# Mutating a minibinder against an IS110 family transposase

The target is an IS110 family transposase from Cyanophyceae.

Target sequence: MARVLGLDIGKDFCVACLLENKPTELRQFYRETKFLEVKPSSKGISKLLELRPDVVVMEPTGTNYQRLWGDRLAEFGVEVWLVHNDRLPSYRASLDLPDKDDAADALALGCYYFDYKDSPKRFVAVRDRTVVRIL

Starting binder sequence: QSSFTEEELIAKIGIRGFEEAFESFERRFREFFADSPSPDDATIKFFFLNRIRRLLRALLKAQ

A model of the two together, with the target as the first chain:
């Protein structure tokens, strides 16, 4: 089973949600789950790695945020999946989760993987960064 | 899904190559966390194996 980390990247901290499947009762899962908040630091990265994610799902962000989170996690062996910005709002609305909520956004990103992992057109730059770095 | 065992990975890249790659990976891990709590040895090995699995899958797909 893939361990999938939905990662909502904010200016001051990230909110993370670890999933092994798309929850059947999404609102109940949202209410019962303790979401992880981490700062952009080596300690924050360590806390994410301690969850042993196979995949992290996030939005394309500015170069500094992508380098801080995406590239660091990829460097340590986490597969990074970037969701197309233009597809995410309609998907997010379909989930019936609270609006303007970082935890709900993190959960939605994790769910997006399970709904669309077999549809490469739904993702930006799902590429082999591991091969590029090794070469 | 390609969940190569450690033994299968060693067979594909050789024991020397495997050990050298792990030592390089472990050093990078330790250097990044030099001033903060580091994940334990089992977690470091977990990510190493997954990185090698992902590399091998990518190389096979590129063929």
């Amino acid at each position: 089973m893939a361990r999938v980390l939905g990662l909502d990247i904010g200016k001051d901290f990230c909110v993370a949600c670890l999933l092994e499947n798309k929850p059947t009762e999404l609102r109940q899962f949202y209410r019962e789950t303790k979401f992880l908040e981490v700062k952009p630091s080596s300690k924050g990265i360590s806390k994410l790695l301690e969850l042993r994610p196979d995949v992290v799902v996030m939005e394309p962000t500015g170069t500094n945020y992508q380098r801080l989170w995406g590239d660091r996690l990829a460097e340590f062996g986490v597969e990074v999946w970037l969701v197309h910005n233009d597809r995410l709002p309609s998907y997010r609305a379909s989930l019936d989760l609270p609006d303007k909520d970082d935890a709900a956004d993190a959960l939605a990103l994790g769910c997006y993987y399970f709904d669309y992992k077999d549809s490469p057109k739904r993702f930006v730059a799902v590429r082999d960064r591991t091969v590029v770095r090794i070469l | 899904q390609s969940s190569f065992t450690e033994e299968e990975l060693i067979a594909k890249i050789g024991i020397r190559g495997f050990e050298e790659a792990f030592e390089s990976f472990e050093r990078r891990f330790r250097e990044f966390f030099a001033d903060s709590p580091s994940p334990d040895d089992a977690t470091i090995k977990f990510f190493f194996l997954n990185r090698i699995r992902r590399l091998l899958r990518a190389l096979l797909k590129a063929q």

Every structure and effect described here comes from computational prediction, and none has been measured.

## 1. E23R

With E23R, the binder is predicted to perform like the starting design, our first running best. Position 23 lies on the binder's second helix, and neither glutamate nor arginine makes a lasting contact there, which probably explains why reversing the charge matters so little. Glu23 stays.

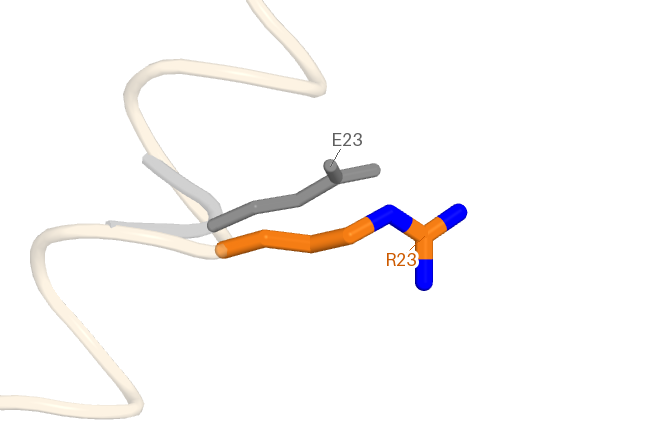
E23R, with the old side chain in gray and the new one in orange; target residues, blue in close-ups, are too distant to appear here. Each close-up shows one of several predicted models, with close polar atoms joined by dashes; some don't hold up in repeat predictions, and the text doesn't count them.

## 2. S36A+T43F+F47N

As a result of S36A+T43F+F47N, predicted affinity falls, and the mutant is set aside. In the running best, the binder's loop residue Ser36 hydrogen-bonds to target Ser42, and Thr43 on helix 3 to target Arg52. Binder Phe47, a turn further along, rests against target Leu49, Arg52, Pro53, Phe76 and Val78.

The mutant cannot be placed reliably on the target. Putting a small, polar asparagine on that largely hydrophobic patch is a plausible cause, though either accompanying mutation may contribute.

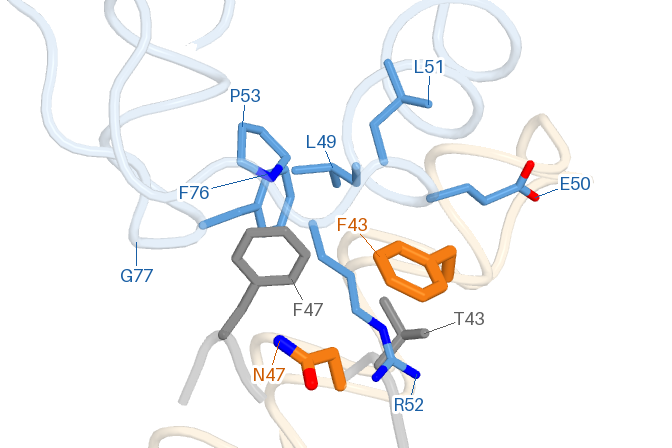
F47N and T43F, laid onto the earlier design's pose, near target Leu49, Arg52, Pro53 and Phe76.

## 3. R28Q+F29Y+F47W

Taken as a set, R28Q+F29Y+F47W appears to disfavor binding in the model and is dropped. On binder helix 2, Arg28 forms a salt bridge with target Glu75, while Phe29 lies against target Leu49 and Phe76. The mutations remove that positive charge, add a hydroxyl beside hydrophobic partners and enlarge the ring at binder position 47. Any of these could hurt, and the mutant's placement is too uncertain to tell them apart.

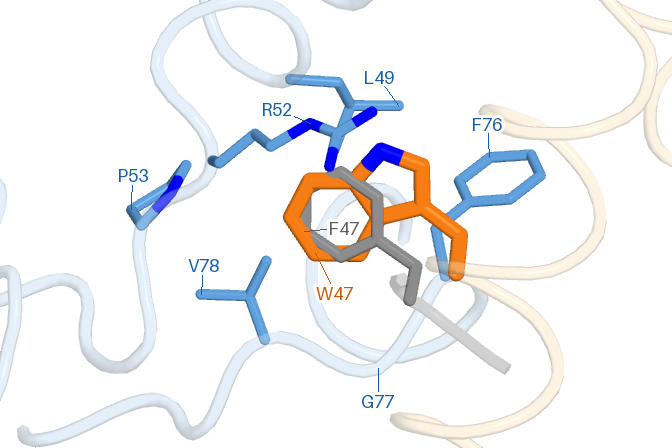
F47W beside target Leu49, Arg52, Pro53, Phe76 and Val78.

## 4. R54L+L55D

If R54L+L55D is tested, it is expected to come out ahead of the running best. On binder helix 3, Arg54 hydrogen-bonds to the backbone of target Gly77 and touches Glu79; leucine gives up the bond but sits against both residues. Binder Leu55 contacts target Val131 and Ile134, whereas Asp55 meets the target's terminal Leu135.

Nearby, binder Arg57 gains a salt bridge with target Glu79, and binder Leu59 reaches target Leu135, so some of the benefit may be indirect. Both mutations are carried forward, their separate contributions unknown.

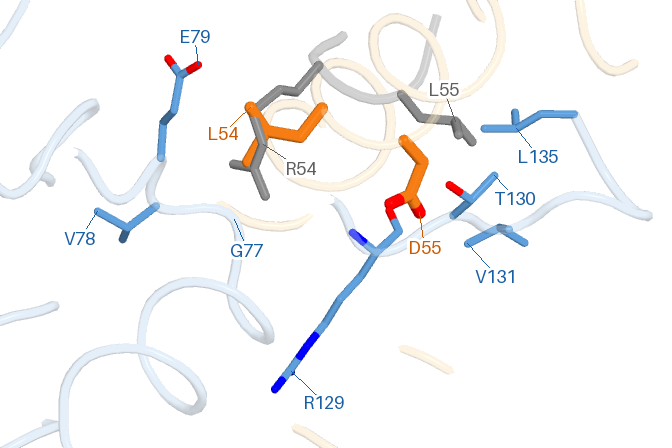
R54L+L55D with target Gly77, Glu79, Val131 and Leu135.

## 5. A58V+K61N

With A58V+K61N, the binder is computed to perform like the running best. Both positions lie late in helix 3. Unlike alanine, Val58 reaches target Asp128 and Arg133, while binder position 61 has no stable partner before or after. Binder Phe48 also gains contact with target Ile134, and binder Asp55 bonds to that residue's backbone. Extra contacts evidently need not improve a design, and neither mutation is kept.

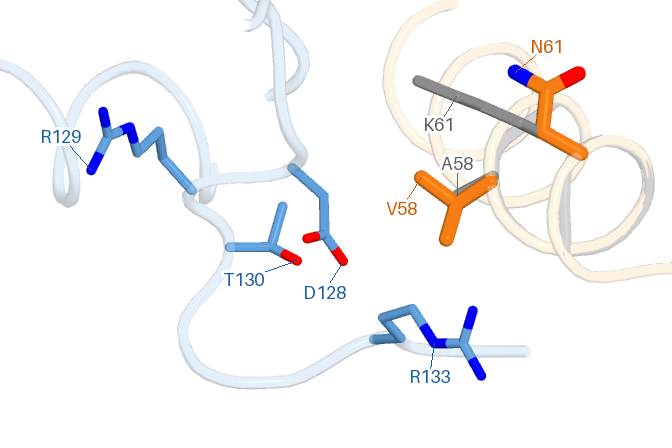
A58V+K61N near target Asp128, Arg129, Thr130 and Arg133.

## 6. F47A+N50L+A58L

F47A+N50L+A58L results in a loss of predicted affinity, so the running best stands. On binder helix 3, Ala47 lacks the ring that covers the patch around target Leu49 and Phe76. Binder Leu50 cannot reproduce the hydrogen bond from Asn50 to target Asp54, while binder Ala58 has no regular contact to lose. No dependable bound arrangement emerges. Suspicion again falls on Phe47, although it has not been changed alone.

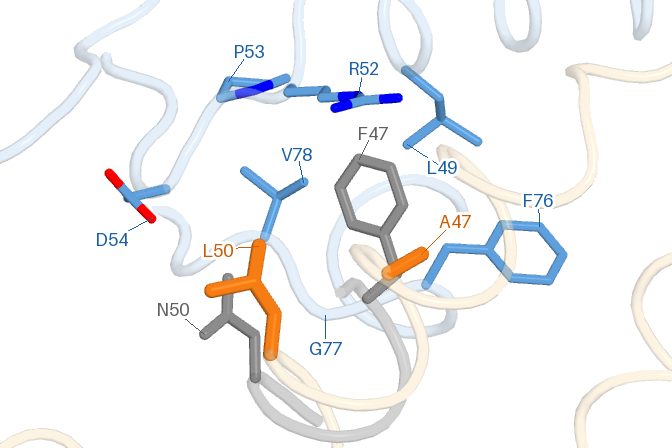
F47A and N50L among target Leu49, Arg52, Asp54, Phe76 and Gly77.

## 7. A21R

Taken on its own, A21R appears to favor predicted binding strongly, and it joins the running best. Ala21 on binder helix 2 only grazes target Ile134. Arginine lies against that residue and hydrogen-bonds to the backbone of target Arg133. Its long hydrocarbon stem and polar tip seem well suited to a tail that offers both hydrophobic side chains and accessible backbone.

Binder Arg51 also rearranges, exchanging its bond to the backbone of target Glu75 for bonds to the target's Ala74 backbone and Thr130, plus a salt bridge with Asp128. The gain comes even though binder Phe33 and Ser36 let go of target Ser42.

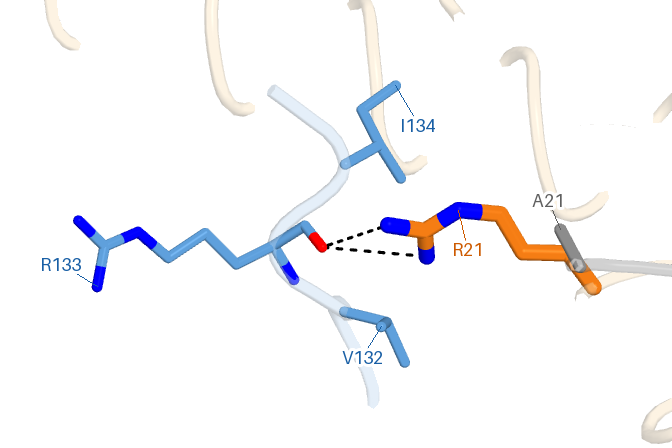
A21R beside target Val132, Arg133 and Ile134.

## 8. R57A

If tested, R57A is expected to finish behind the running best. Arg57 on binder helix 3 pairs with Glu79 on a target strand, and the short, uncharged alanine finds no partner. Since this is a single mutation, the lost salt bridge is the likely explanation. Arg57 is retained.

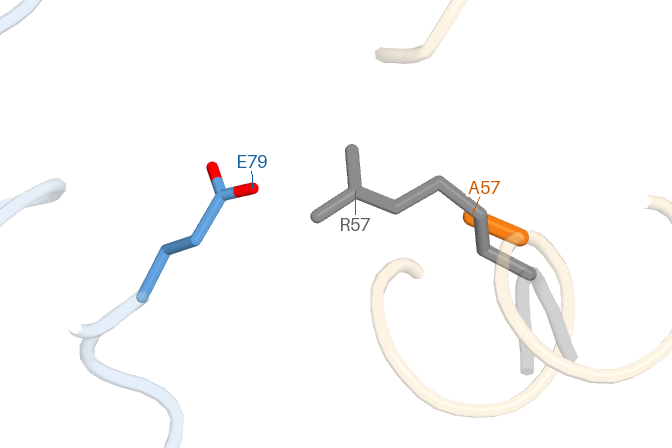
R57A opposite target Glu79.

## 9. F25W+T43F+F46Q

With F25W+T43F+F46Q, the binder is predicted to underperform the running best by a wide margin. Phe25 on binder helix 2 contacts target Phe76. On helix 3, Phe46 leans on target Arg52, which binder Thr43 now only brushes. Larger rings at 25 and 43 may crowd the interface, and glutamine removes an aromatic face of the kind that suits arginine. These remain guesses, because the mutant has no trustworthy position on the target. It is discarded.

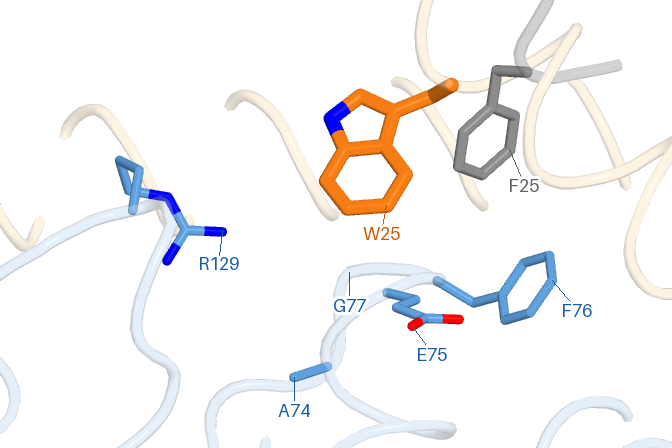
F25W near target Ala74, Glu75, Phe76, Gly77 and Arg129.

## 10. T5S+R28F

As a result of T5S+R28F, much predicted affinity is lost, and neither mutation is kept. Binder loop position 5 makes no persistent contact with either side chain. On helix 2, Phe28 settles against target Glu75 and Phe76 but cannot replace arginine's salt bridge to Glu75.

Binder Arg21 also loses its bond to the target's Arg133 backbone, and binder Arg51 leaves its bonds with target Ala74 and Asp128 for the Glu75 backbone. R28F is the likelier cause, suggesting that charge serves better here than added hydrophobic surface.

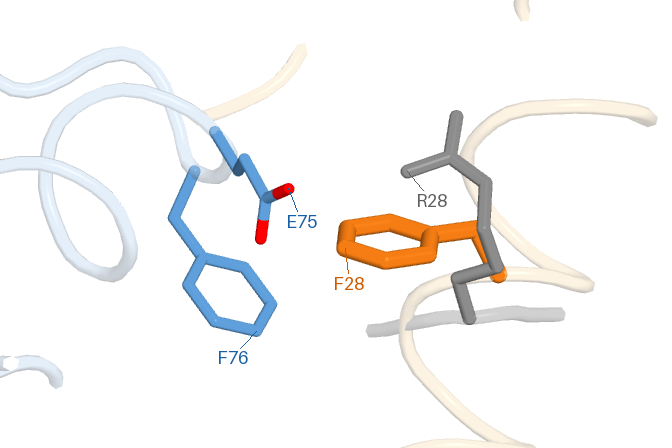
R28F against target Glu75 and Phe76.

## 11. F47I+D55W

Taken together, F47I+D55W appears to disfavor modelled binding severely and is rejected. Isoleucine keeps binder position 47 hydrophobic but lacks the broad, flat ring. In the running best, binder Asp55 now nestles against target Val131, Val132 and Ile134 and hydrogen-bonds to the Val132 backbone, an arrangement that bulky tryptophan is unlikely to preserve. The prediction settles on no convincing complex, and either mutation could be responsible.

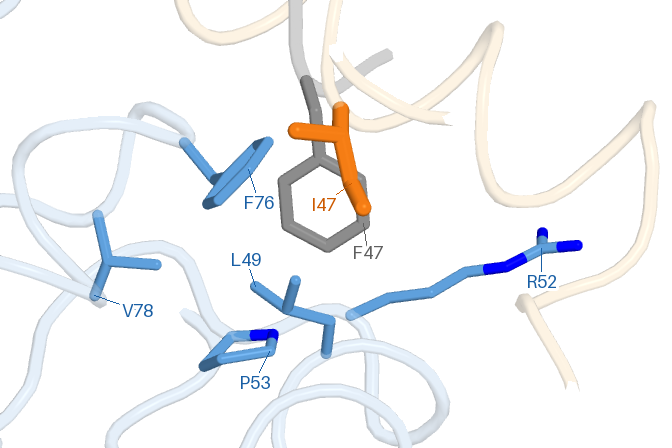
F47I with target Leu49, Arg52, Pro53, Phe76 and Val78.

## 12. R28A+F33Y

With R28A+F33Y, the binder is computed to fall far short of the running best, which is unchanged. On binder helix 2, alanine removes the charge that pairs with target Glu75. Tyrosine adds a hydroxyl to a ring lying against target Ser46, Leu49 and Glu50, and burying such a group without a partner can be costly. The mutant's contacts cannot be read with confidence, but the result fits the other losses involving binder Arg28.

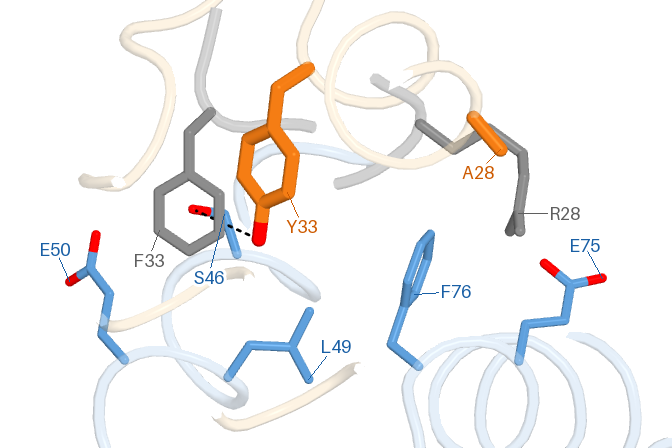
R28A+F33Y near target Ser46, Leu49, Glu50, Glu75 and Phe76.

## 13. F46Y+D55F+L56M

As a result of F46Y+D55F+L56M, all on helix 3, predicted affinity drops sharply. Binder Tyr46 stays against target Arg52 and adds hydrogen bonds to its backbone and to target Asp54. Binder Phe33 and Ser36 also recover their contacts with target Ser42.

However, binder Phe55 and Met56 lose the hold that Asp55 and Leu56 have on the target's tail. Binder Arg21 loses its backbone bond there, and binder Arg51 its salt bridge to target Asp128. Loosening the tail seems to outweigh the gains, and the mutant is dropped.

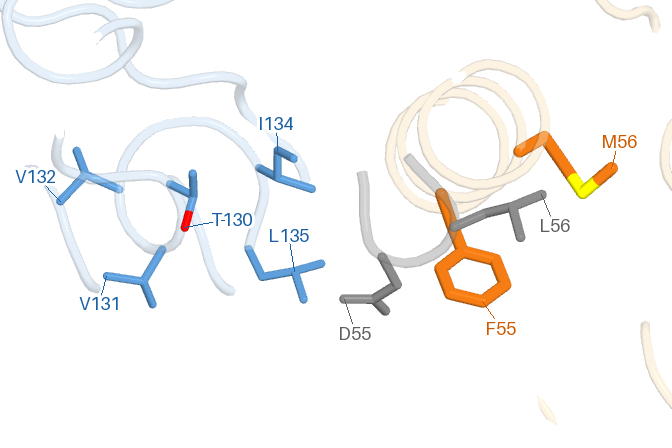
D55F and L56M near target Val131, Val132, Ile134 and Leu135.

## 14. R21G+F46W+D55E

As a group, R21G+F46W+D55E appears to disfavor binding heavily in the prediction and is not adopted. Binder Gly21 gives up arginine's backbone bond, scarcely reaches target Ile134 and may destabilize its own helix. Binder Trp46 spreads over target Arg52, Pro53 and Asp54, while the longer Glu55 shifts its backbone bonding from target Val132 to Ile134 and Leu135. Binder Arg51 again loses target Asp128. Given the effect of A21R alone, removing Arg21 probably matters, though its share is not isolated here.

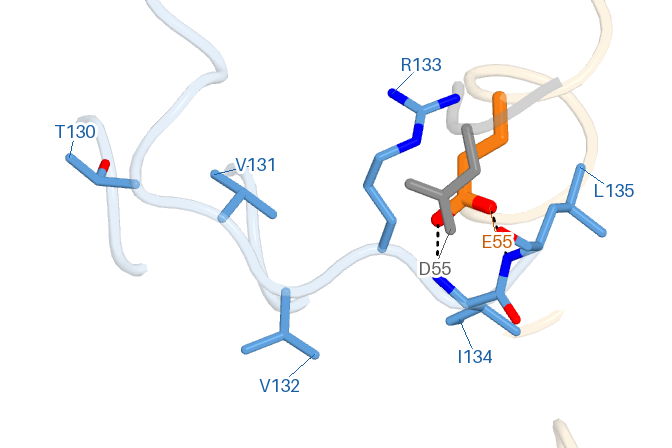
D55E alongside target residues Thr130 through Leu135.

## 15. T43H

If T43H is tested, it is expected to come out far behind the running best. Thr43 on binder helix 3 makes only glancing contact with target Arg52; histidine presses against it and hydrogen-bonds to the backbone of target Leu49. Further along, binder Asp55 loses target Val131, and binder Leu56 loses target Ile134. The larger side chain may shift the helix, but the contacts do not readily explain so large a loss. Thr43 stays.

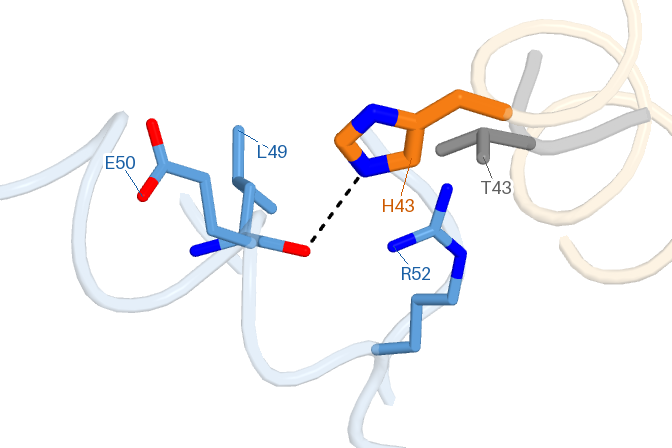
T43H beside target Leu49, Glu50 and Arg52.

## 16. S3N+S24A+P39F

With S3N+S24A+P39F, the binder is predicted to outperform the running best, and all three mutations are kept. Binder positions 3, in a loop, and 24, on helix 2, have no stable target contact before or after. Loop residue Pro39 has none either, but Phe39 reaches target Ser46, Leu49 and Glu50, extending the aromatic cover of that helix.

Binder Ile13 and Arg21 gain contact with target Leu135. Meanwhile, the backbone bonds to target Arg133 and Ala74 disappear, and binder Arg28 approaches the similarly charged target Arg72. Phe39 is the most visible explanation for the gain, though Ala24 could also help by stabilizing its helix.

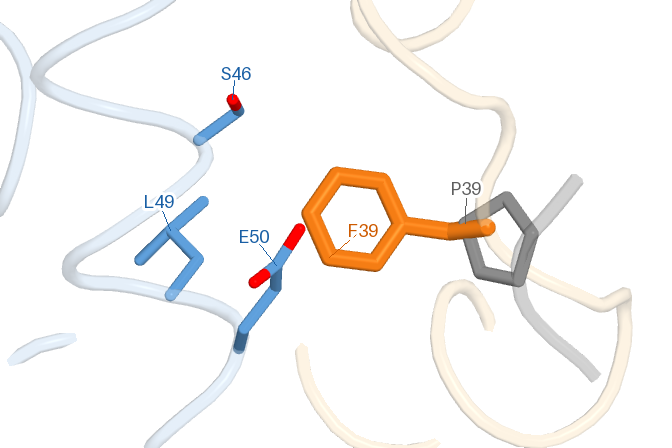
P39F against target Ser46, Leu49 and Glu50.

## The resulting design and what the target wants

The overall best design carries S3N+A21R+S24A+P39F+R54L+L55D. It is predicted to be far better than the start, and its interface is modelled with confidence.

Final binder sequence: QSNFTEEELIAKIGIRGFEERFEAFERRFREFFADSPSFDDATIKFFFLNRIRLDLRALLKAQ

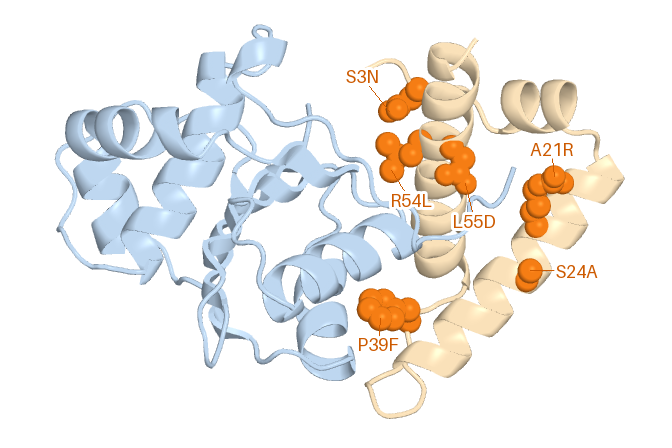
The whole final complex, with the target in pale blue, the binder in pale orange and the side chains that differ from the start as orange spheres.

The predictions favor a phenylalanine-rich face over target Leu49, Phe76 and their neighbors, supplied by binder positions 25, 29, 32, 33, 39 and 47, with Phe46 against target Arg52. Every mutant that replaces Phe47 fares worse, although each carries other mutations too. Around this face, the predictions favor positive charges opposite the target's glutamates: binder Arg57 for Glu79 and, on less direct evidence, binder Arg28 for Glu75.

They also favor a hold on the target's C-terminal tail that combines packing with backbone hydrogen bonds. Binder Arg21 has the clearest support, and the short, polar Asp55, introduced with Leu54, appears to suit the same region. In the final design, both Arg21 and Asp55 bond to the backbone of target Ile134.

The changes to avoid, as far as these predictions go, are replacing the central phenylalanines, removing those arginines, and placing larger side chains at binder positions 43 or 55. A new hydrogen bond elsewhere is unlikely to pay if it comes with a looser grip on the tail.